# Nanobody substitutions against a plasmid maintenance system killer protein

The target is the plasmid maintenance system killer protein from Alphaproteobacteria.

Target sequence: MREFQSFDRQGWKRLEILDAAMSLADLAGLPSNRLEALKGDRAGQYSVRINQQWRICFEWAASARGPSHVEIVDYH

Starting nanobody, numbered sequentially along the chain: QVQLQESGGGLVQAGGSLRLSCAASGSISNYPLAGWYRQAPGKQREFVAISFKRTMAYAGSVKGRFTISRDNAKNTVYLQMNSLEPEDTAVYYCNVGTPDADYWGQGTQVTVSA

Folding the sequences together gives this model.
Amino acid sequence: MREFQSFDRQGWKRLEILDAAMSLADLAGLPSNRLEALKGDRAGQYSVRINQQWRICFEWAASARGPSHVEIVDYH
Amino acid sequence: QVQLQESGGGLVQAGGSLRLSCAASGSISNYPLAGWYRQAPGKQREFVAISFKRTMAYAGSVKGRFTISRDNAKNTVYLQMNSLEPEDTAVYYCNVGTPDADYWGQGTQVTVSA
């Protein structure tokens, strides 16, 4: 399992996008996020793509103004 | 441009807590990204936590146990570590950065005994 060691330009862009979002709809409106509702052990979570290898996983409660329980995950 | 110095490491028994501090020689408000990384002997440096503006994110292995925070007025980044396990033993490094530059501290040793 490879460790996430630093953010590149794509990672910085994704962090900016996540920080600016006020709802899941804001994230869904940008296809490059590859927003997914997760299943199985992560049901109730969502992810957006950092790059080919890494994603940001999080929860978003109804009417919340931002994500919660945010995790960096290897998604190969 | 900025120098970072970690402190607060030491020896602690499993189940214990430590609070790491990372004091900066200048303003950290100019660095949207702050983070903590760790390196155990014989392993690669691994991500622990970041603070990016209003977002805090964690590695799965520490989520729920560790909390990153920062105090821009004191130019300090913190890592509160609770429920420590022997597997958390490592040298912990803080960093702050922009898209173009990372600045790293020298590290502080954390040792968690069974």

Every structure and outcome here is a computed prediction, and none rests on a binding measurement.

## CDR2 along the target's helix and strand

The first variant changes binder Lys53 to Tyr, Arg54 to Val and Thr98 to Phe, and is predicted to be strongly deleterious. Originally, Lys53 forms a salt bridge with target Glu16, while Arg54 forms one with target Asp19 and hydrogen-bonds to the nearby target backbone. Thr98 only grazes target Trp12. The variant cannot be placed reliably, plausibly because it removes both positive charges from an acidic patch. The starting design remains the running best.

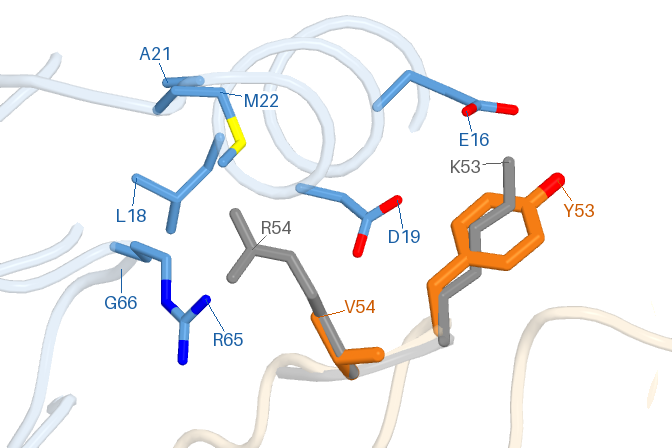
Binder Arg54 to Val and Lys53 to Tyr, overlaid on the earlier pose near target Glu16 and Asp19, with old side chains gray, new ones orange and target residues blue. Here and below, any dashes link polar atoms that lie close in one sampled model; the text counts only contacts that most of the models share.

Changing binder Thr55 to Ile, Met56 to Leu and Ala101 to Glu outperforms the start in silico, and all three substitutions carry forward. Thr55 only brushes target Leu18 and Asp19, whereas Ile55 sits against both and against target Pro67 and Val70, suggesting a better fit to a largely nonpolar patch. Position 56 stays in marginal contact with target Val70, and position 101 has no stable contact either way.

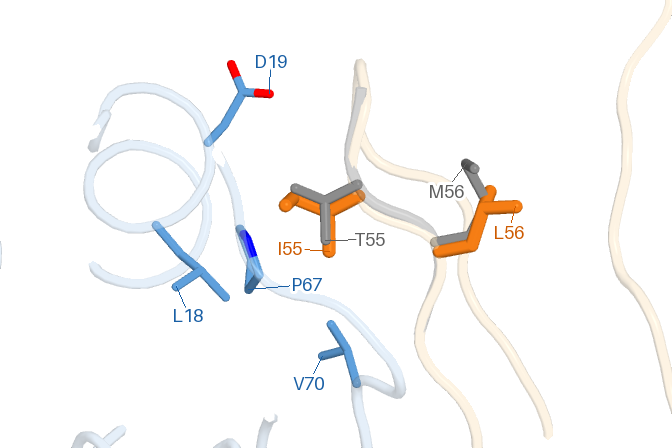
Binder Thr55 to Ile and Met56 to Leu beside target Leu18, Asp19, Pro67 and Val70.

A variant with binder Ala57 to Ile, Tyr58 to Ile and Thr98 to Phe underperforms the running best in silico. Ile57 adds contact with target Phe7 and Leu15, but the pose shifts, and position 58 loses its backbone hydrogen bonds to target Val70 and Ile72. Phe98 finds no lasting partner. The extra packing may not make up for the lost backbone pairing.

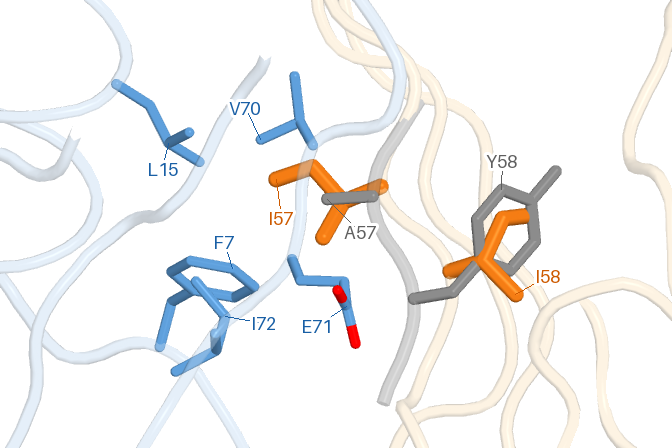
Binder Ala57 to Ile and Tyr58 to Ile near target Phe7, Leu15, Val70 and Ile72.

Reverting binder Ile55 to Thr alone is predicted to be deleterious. Thr keeps contact with target Val70 but gives up Leu18, Asp19 and Pro67. This isolates a contribution from Ile55, probably through its larger hydrophobic surface, and Ile stays.

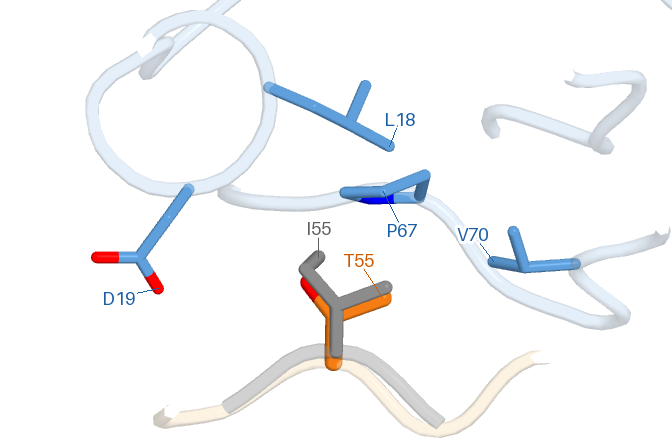
Binder Ile55 to Thr beside target Leu18, Asp19, Pro67 and Val70.

Binder Ala57 to Leu, Tyr58 to Trp and Asp102 to Phe together underperform by a wide margin in silico. Leu57 touches the same target residues as Ala, Val70 and Ile72, while Trp58 keeps only the backbone bond to Val70. Position 102 remains unengaged, and binder Ile50 loses target Leu15. Added bulk may be prying the paired backbones apart.

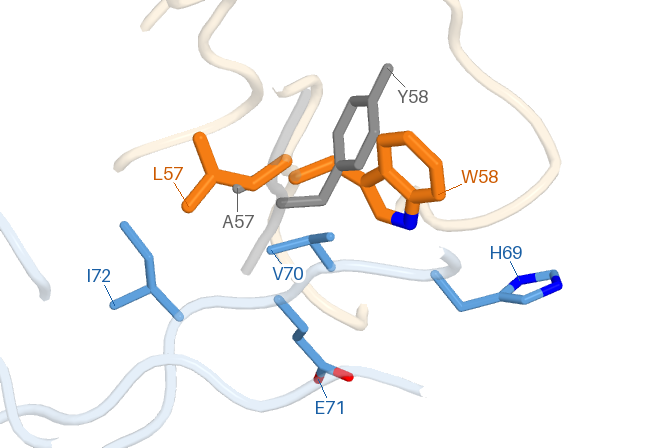
Binder Ala57 to Leu and Tyr58 to Trp along target His69 to Ile72.

The combination of binder Ile50 to Met, Ala57 to Val and Tyr58 to Phe is predicted to be deleterious. Met50 preserves contact with target Phe7 and Leu15, and Val57 additionally reaches target Glu71, but the backbone bond from position 58 to target Ile72 disappears. Each enlargement of Ala57 has coincided with this loss, which suggests limited room, although position 58 also changed each time.

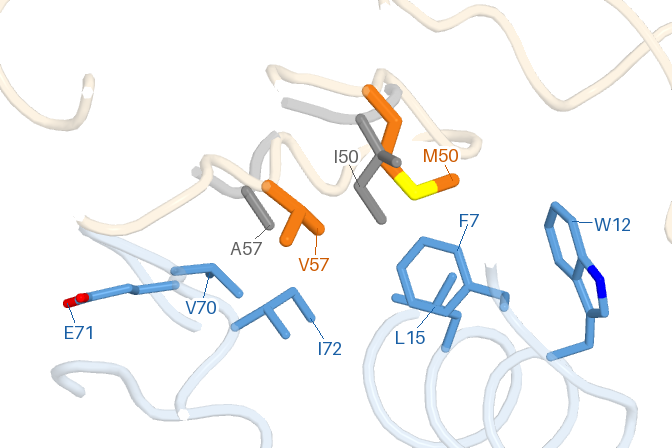
Binder Ala57 to Val and Ile50 to Met near target Phe7, Leu15, Val70 and Ile72.

## CDR3 and the helix face

Binder Asp102 to Ser is predicted to be neutral and is not adopted. Neither side chain holds a contact with the target in this background.

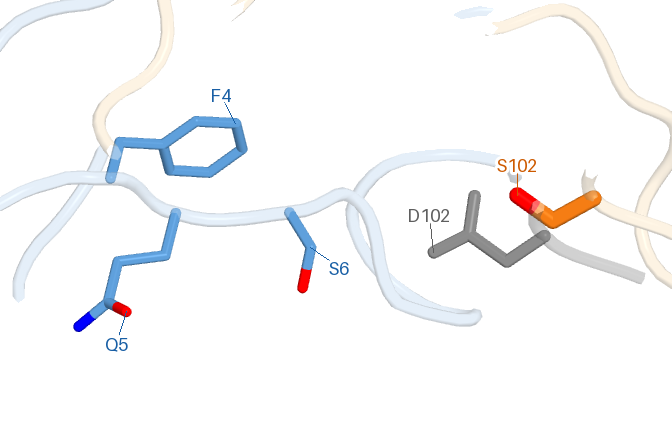
Binder Asp102 to Ser near target Phe4, Gln5 and Ser6.

With binder Phe52 to Tyr, the design underperforms in silico. Both rings lie against target Trp12, Leu15, Glu16 and Asp19. Tyr adds a hydrogen bond to Glu16, but binder Pro32 loses its contact with Trp12. The new bond may not repay the cost of accommodating a hydroxyl, and Phe is retained.

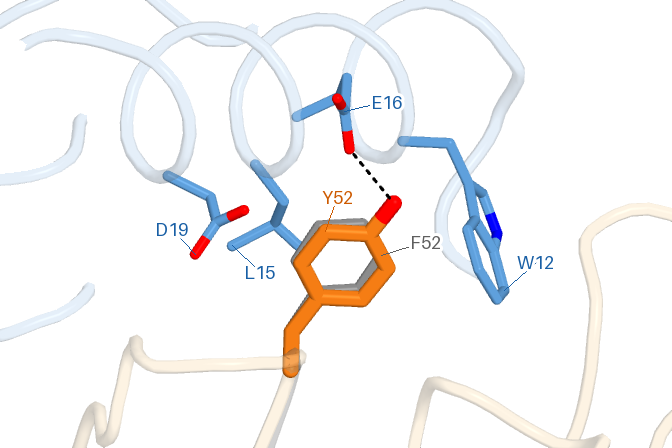
Binder Phe52 to Tyr against target Trp12, Leu15, Glu16 and Asp19.

The prediction for binder Gly97 to Ala is neutral. Both residues only skim target Trp12, so the methyl group appears to add little, and Gly stays.

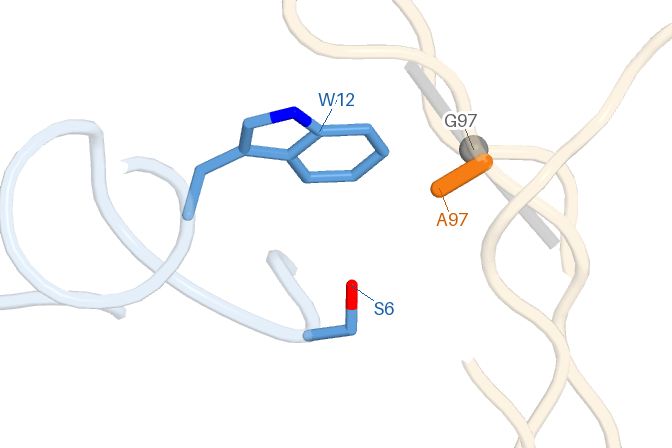
Binder Gly97 to Ala near target Ser6 and Trp12.

Binder Ile55 to His is predicted to be strongly deleterious. The contacts of Ile with target Leu18, Asp19, Pro67 and Val70 give way to a complex with no dependable placement. A flat, polar ring probably suits this patch poorly.

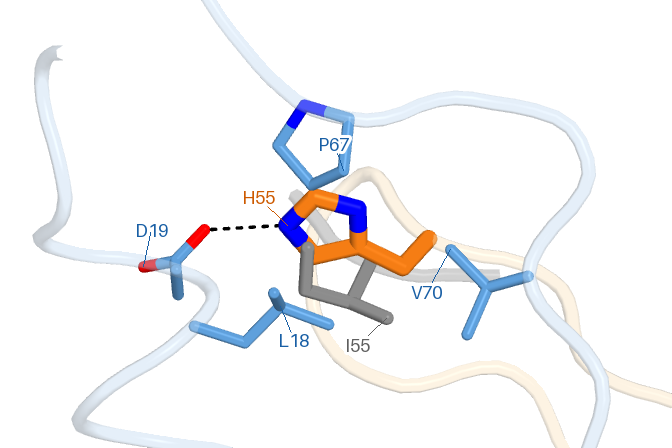
Binder Ile55 to His near target Leu18, Asp19, Pro67 and Val70.

## Around target Phe7

Binder Lys53 to Gly, Tyr58 to Phe and Asn95 to Thr are jointly predicted to be beneficial, giving a new running best. Gly53 surrenders the salt bridge to target Glu16, which is therefore dispensable here. Phe58, with Ala57 beside it, keeps the backbone bonds to target Val70 and Ile72. Thr95 meets target Phe7, where Asn had no steady contact. Elsewhere, binder Tyr37 gains a hydrogen bond to the backbone of target Phe4, and Ile50 loses target Phe7.

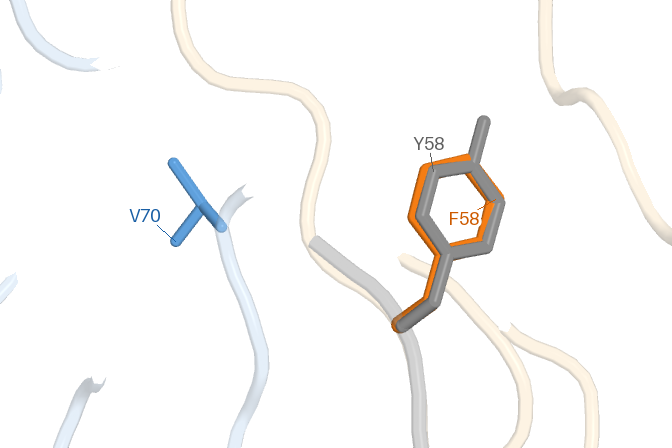
Binder Tyr58 to Phe beside target Val70.

A variant carrying binder Leu33 to Phe, Thr98 to Ser and Asp100 to Tyr underperforms severely in silico. Phe33 adds target Leu15 to its contacts with Ser6, Phe7 and Trp12, and Ser98 remains marginal. Tyr100 loses the salt bridge that Asp made with target Arg9, and the Tyr37 hydrogen bond also goes. The missing charge pair is a plausible cause, though it is not tested alone.

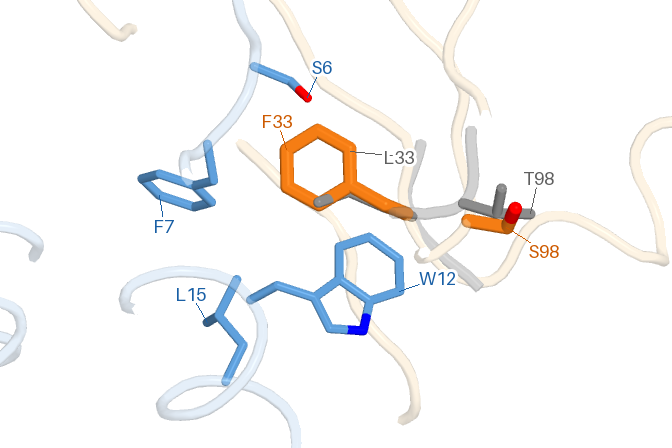
Binder Leu33 to Phe and Thr98 to Ser near target Ser6, Phe7, Trp12 and Leu15.

In the current background, binder Asp102 to Ser is predicted to be beneficial and joins the running best. Asp102 now lies against target Phe7, whereas Ser makes no stable contact. Removing a carboxylate from beside a nonpolar ring may help, which would also explain why the change was neutral when Asp made no such contact.

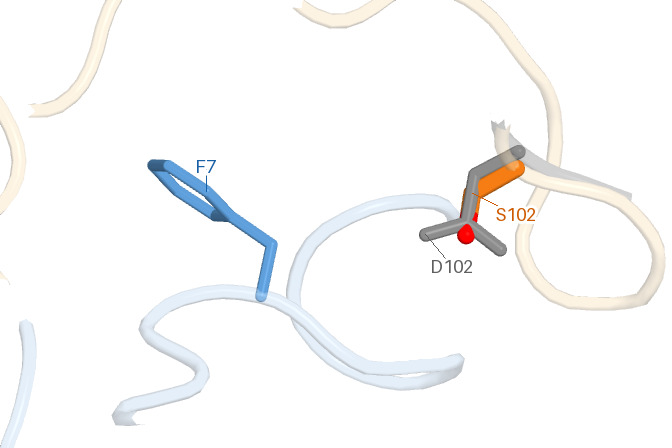
Binder Asp102 to Ser beside target Phe7.

Taken together, binder Ile50 to Leu, Leu56 to Met and Thr95 to Asn are predicted to be neutral and are not kept. Leu50 holds target Leu15 and adds Phe4, while position 56 still just grazes target Val70. Asn95 touches target Phe7, which Thr95 no longer does in the running best. Small gains and losses may cancel.

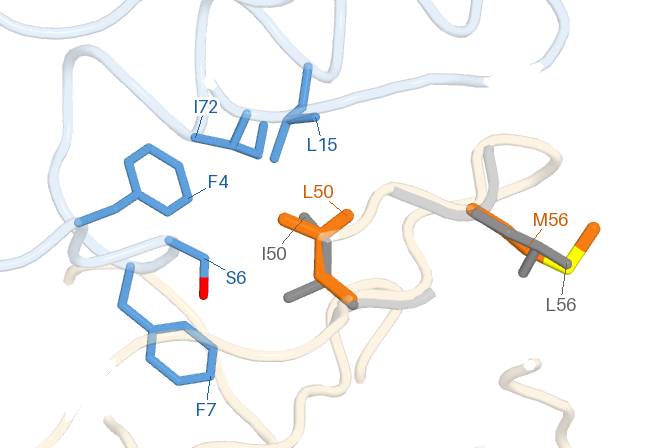
Binder Ile50 to Leu and Leu56 to Met near target Phe4, Phe7, Leu15 and Ile72.

## The paired backbone and surrounding positions

Binder Phe58 to Tyr performs about as well as the running best in silico, and Phe stays. Both maintain the backbone bonds to target Val70 and Ile72, so the hydroxyl seems unimportant.

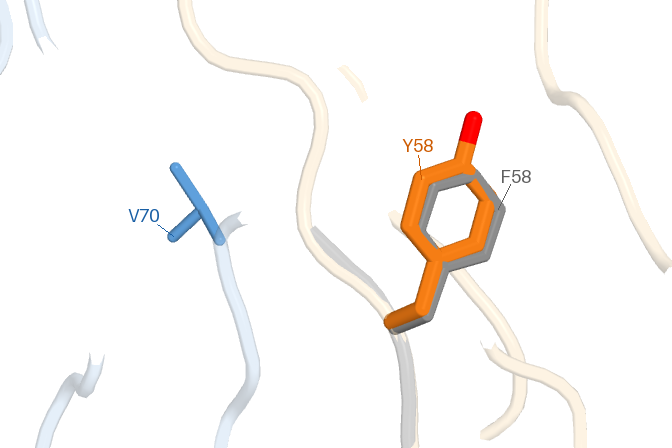
Binder Phe58 to Tyr beside target Val70.

On its own, binder Thr95 to Asn is predicted to be deleterious. Neither residue contacts the target consistently here, so the contacts do not explain the preference for Thr, which is retained.

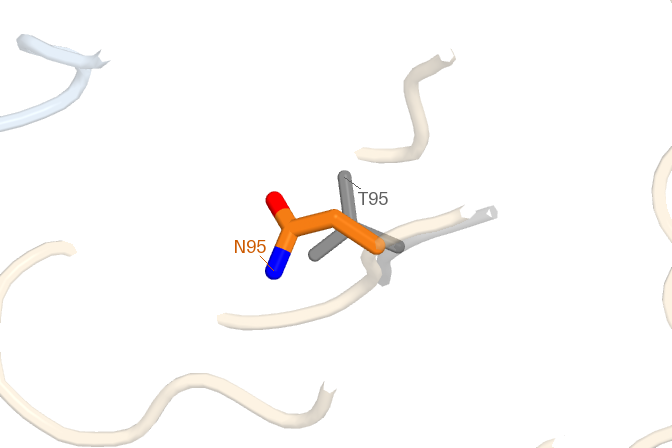
Binder Thr95 to Asn, with no target residue close enough to be drawn.

For binder Gly53 to Ile, the predicted effect is neutral. Ile rests against target Asp19, which Gly scarcely reaches, but a hydrocarbon probably gains little beside a carboxylate. Gly remains.

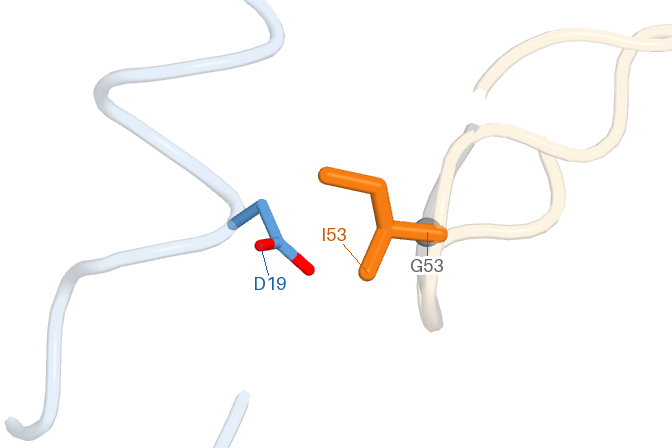
Binder Gly53 to Ile beside target Asp19.

Restoring the starting residues through binder Ile55 to Thr, Leu56 to Met and Phe58 to Tyr is predicted to be strongly deleterious. Thr55 hydrogen-bonds to target Asp19 but loses the packing with Leu18 and Val70, while contacts at 56 and 58 are unchanged. In CDR3, Thr98 loses target Trp12, and Pro99 and Asp100 lose target Arg9. Earlier single substitutions point to Ile55 as the likeliest source of the decline.

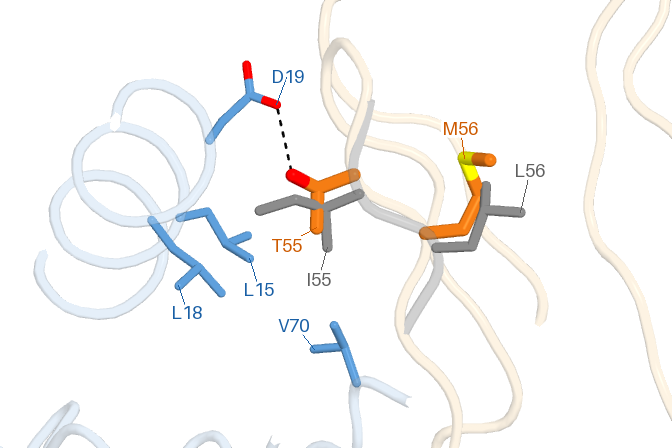
Binder Ile55 to Thr and Leu56 to Met near target Leu15, Leu18, Asp19 and Val70.

## The final interface

The best design carries Lys53 to Gly, Thr55 to Ile, Met56 to Leu, Tyr58 to Phe, Asn95 to Thr, Ala101 to Glu and Asp102 to Ser. It far outperforms the start in silico, and its interface is predicted with confidence.

Final nanobody: QVQLQESGGGLVQAGGSLRLSCAASGSISNYPLAGWYRQAPGKQREFVAISFGRILAFAGSVKGRFTISRDNAKNTVYLQMNSLEPEDTAVYYCTVGTPDESYWGQGTQVTVSA

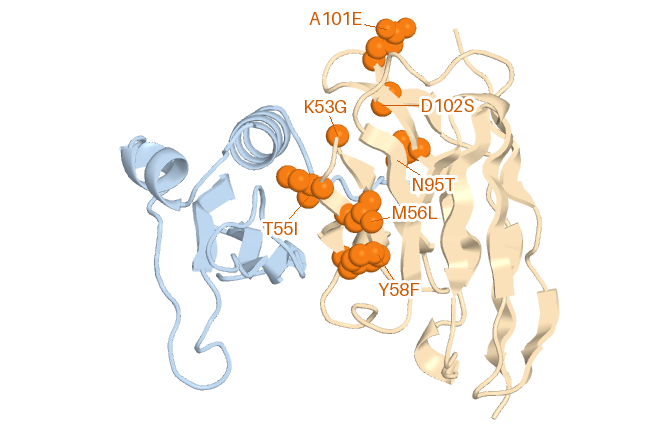
The final complex, with the target pale blue, the binder pale orange and side chains that differ from the start as orange spheres.

The predictions favor hydrophobic coverage of the target helix. Binder Ile55 fits against target Leu18, Asp19 and Val70, and Phe52 spans target Trp12, Leu15, Glu16 and Asp19. Binder Pro32, Leu33, Thr98 and Pro99 surround target Trp12, while Ile50 meets target Leu15. At the target strand, they favor a small Ala57 and either Phe or Tyr at 58, with backbone bonds to target Val70 and Ile72 intact and framework Phe47 against Ile72.

Binder Arg54 hydrogen-bonds to target Asp19, and Asp100 and Lys63 form salt bridges with target Arg9 and Glu71, respectively, though none is tested individually. Position 53 tolerates Gly or Ile, Thr is preferred to Asn at 95, and Ser is preferred at 102 when Asp would touch target Phe7. The predictions disfavor Thr or His at 55, Tyr at 52, and combinations that enlarge position 57 or replace Arg54 or Asp100 with uncharged side chains.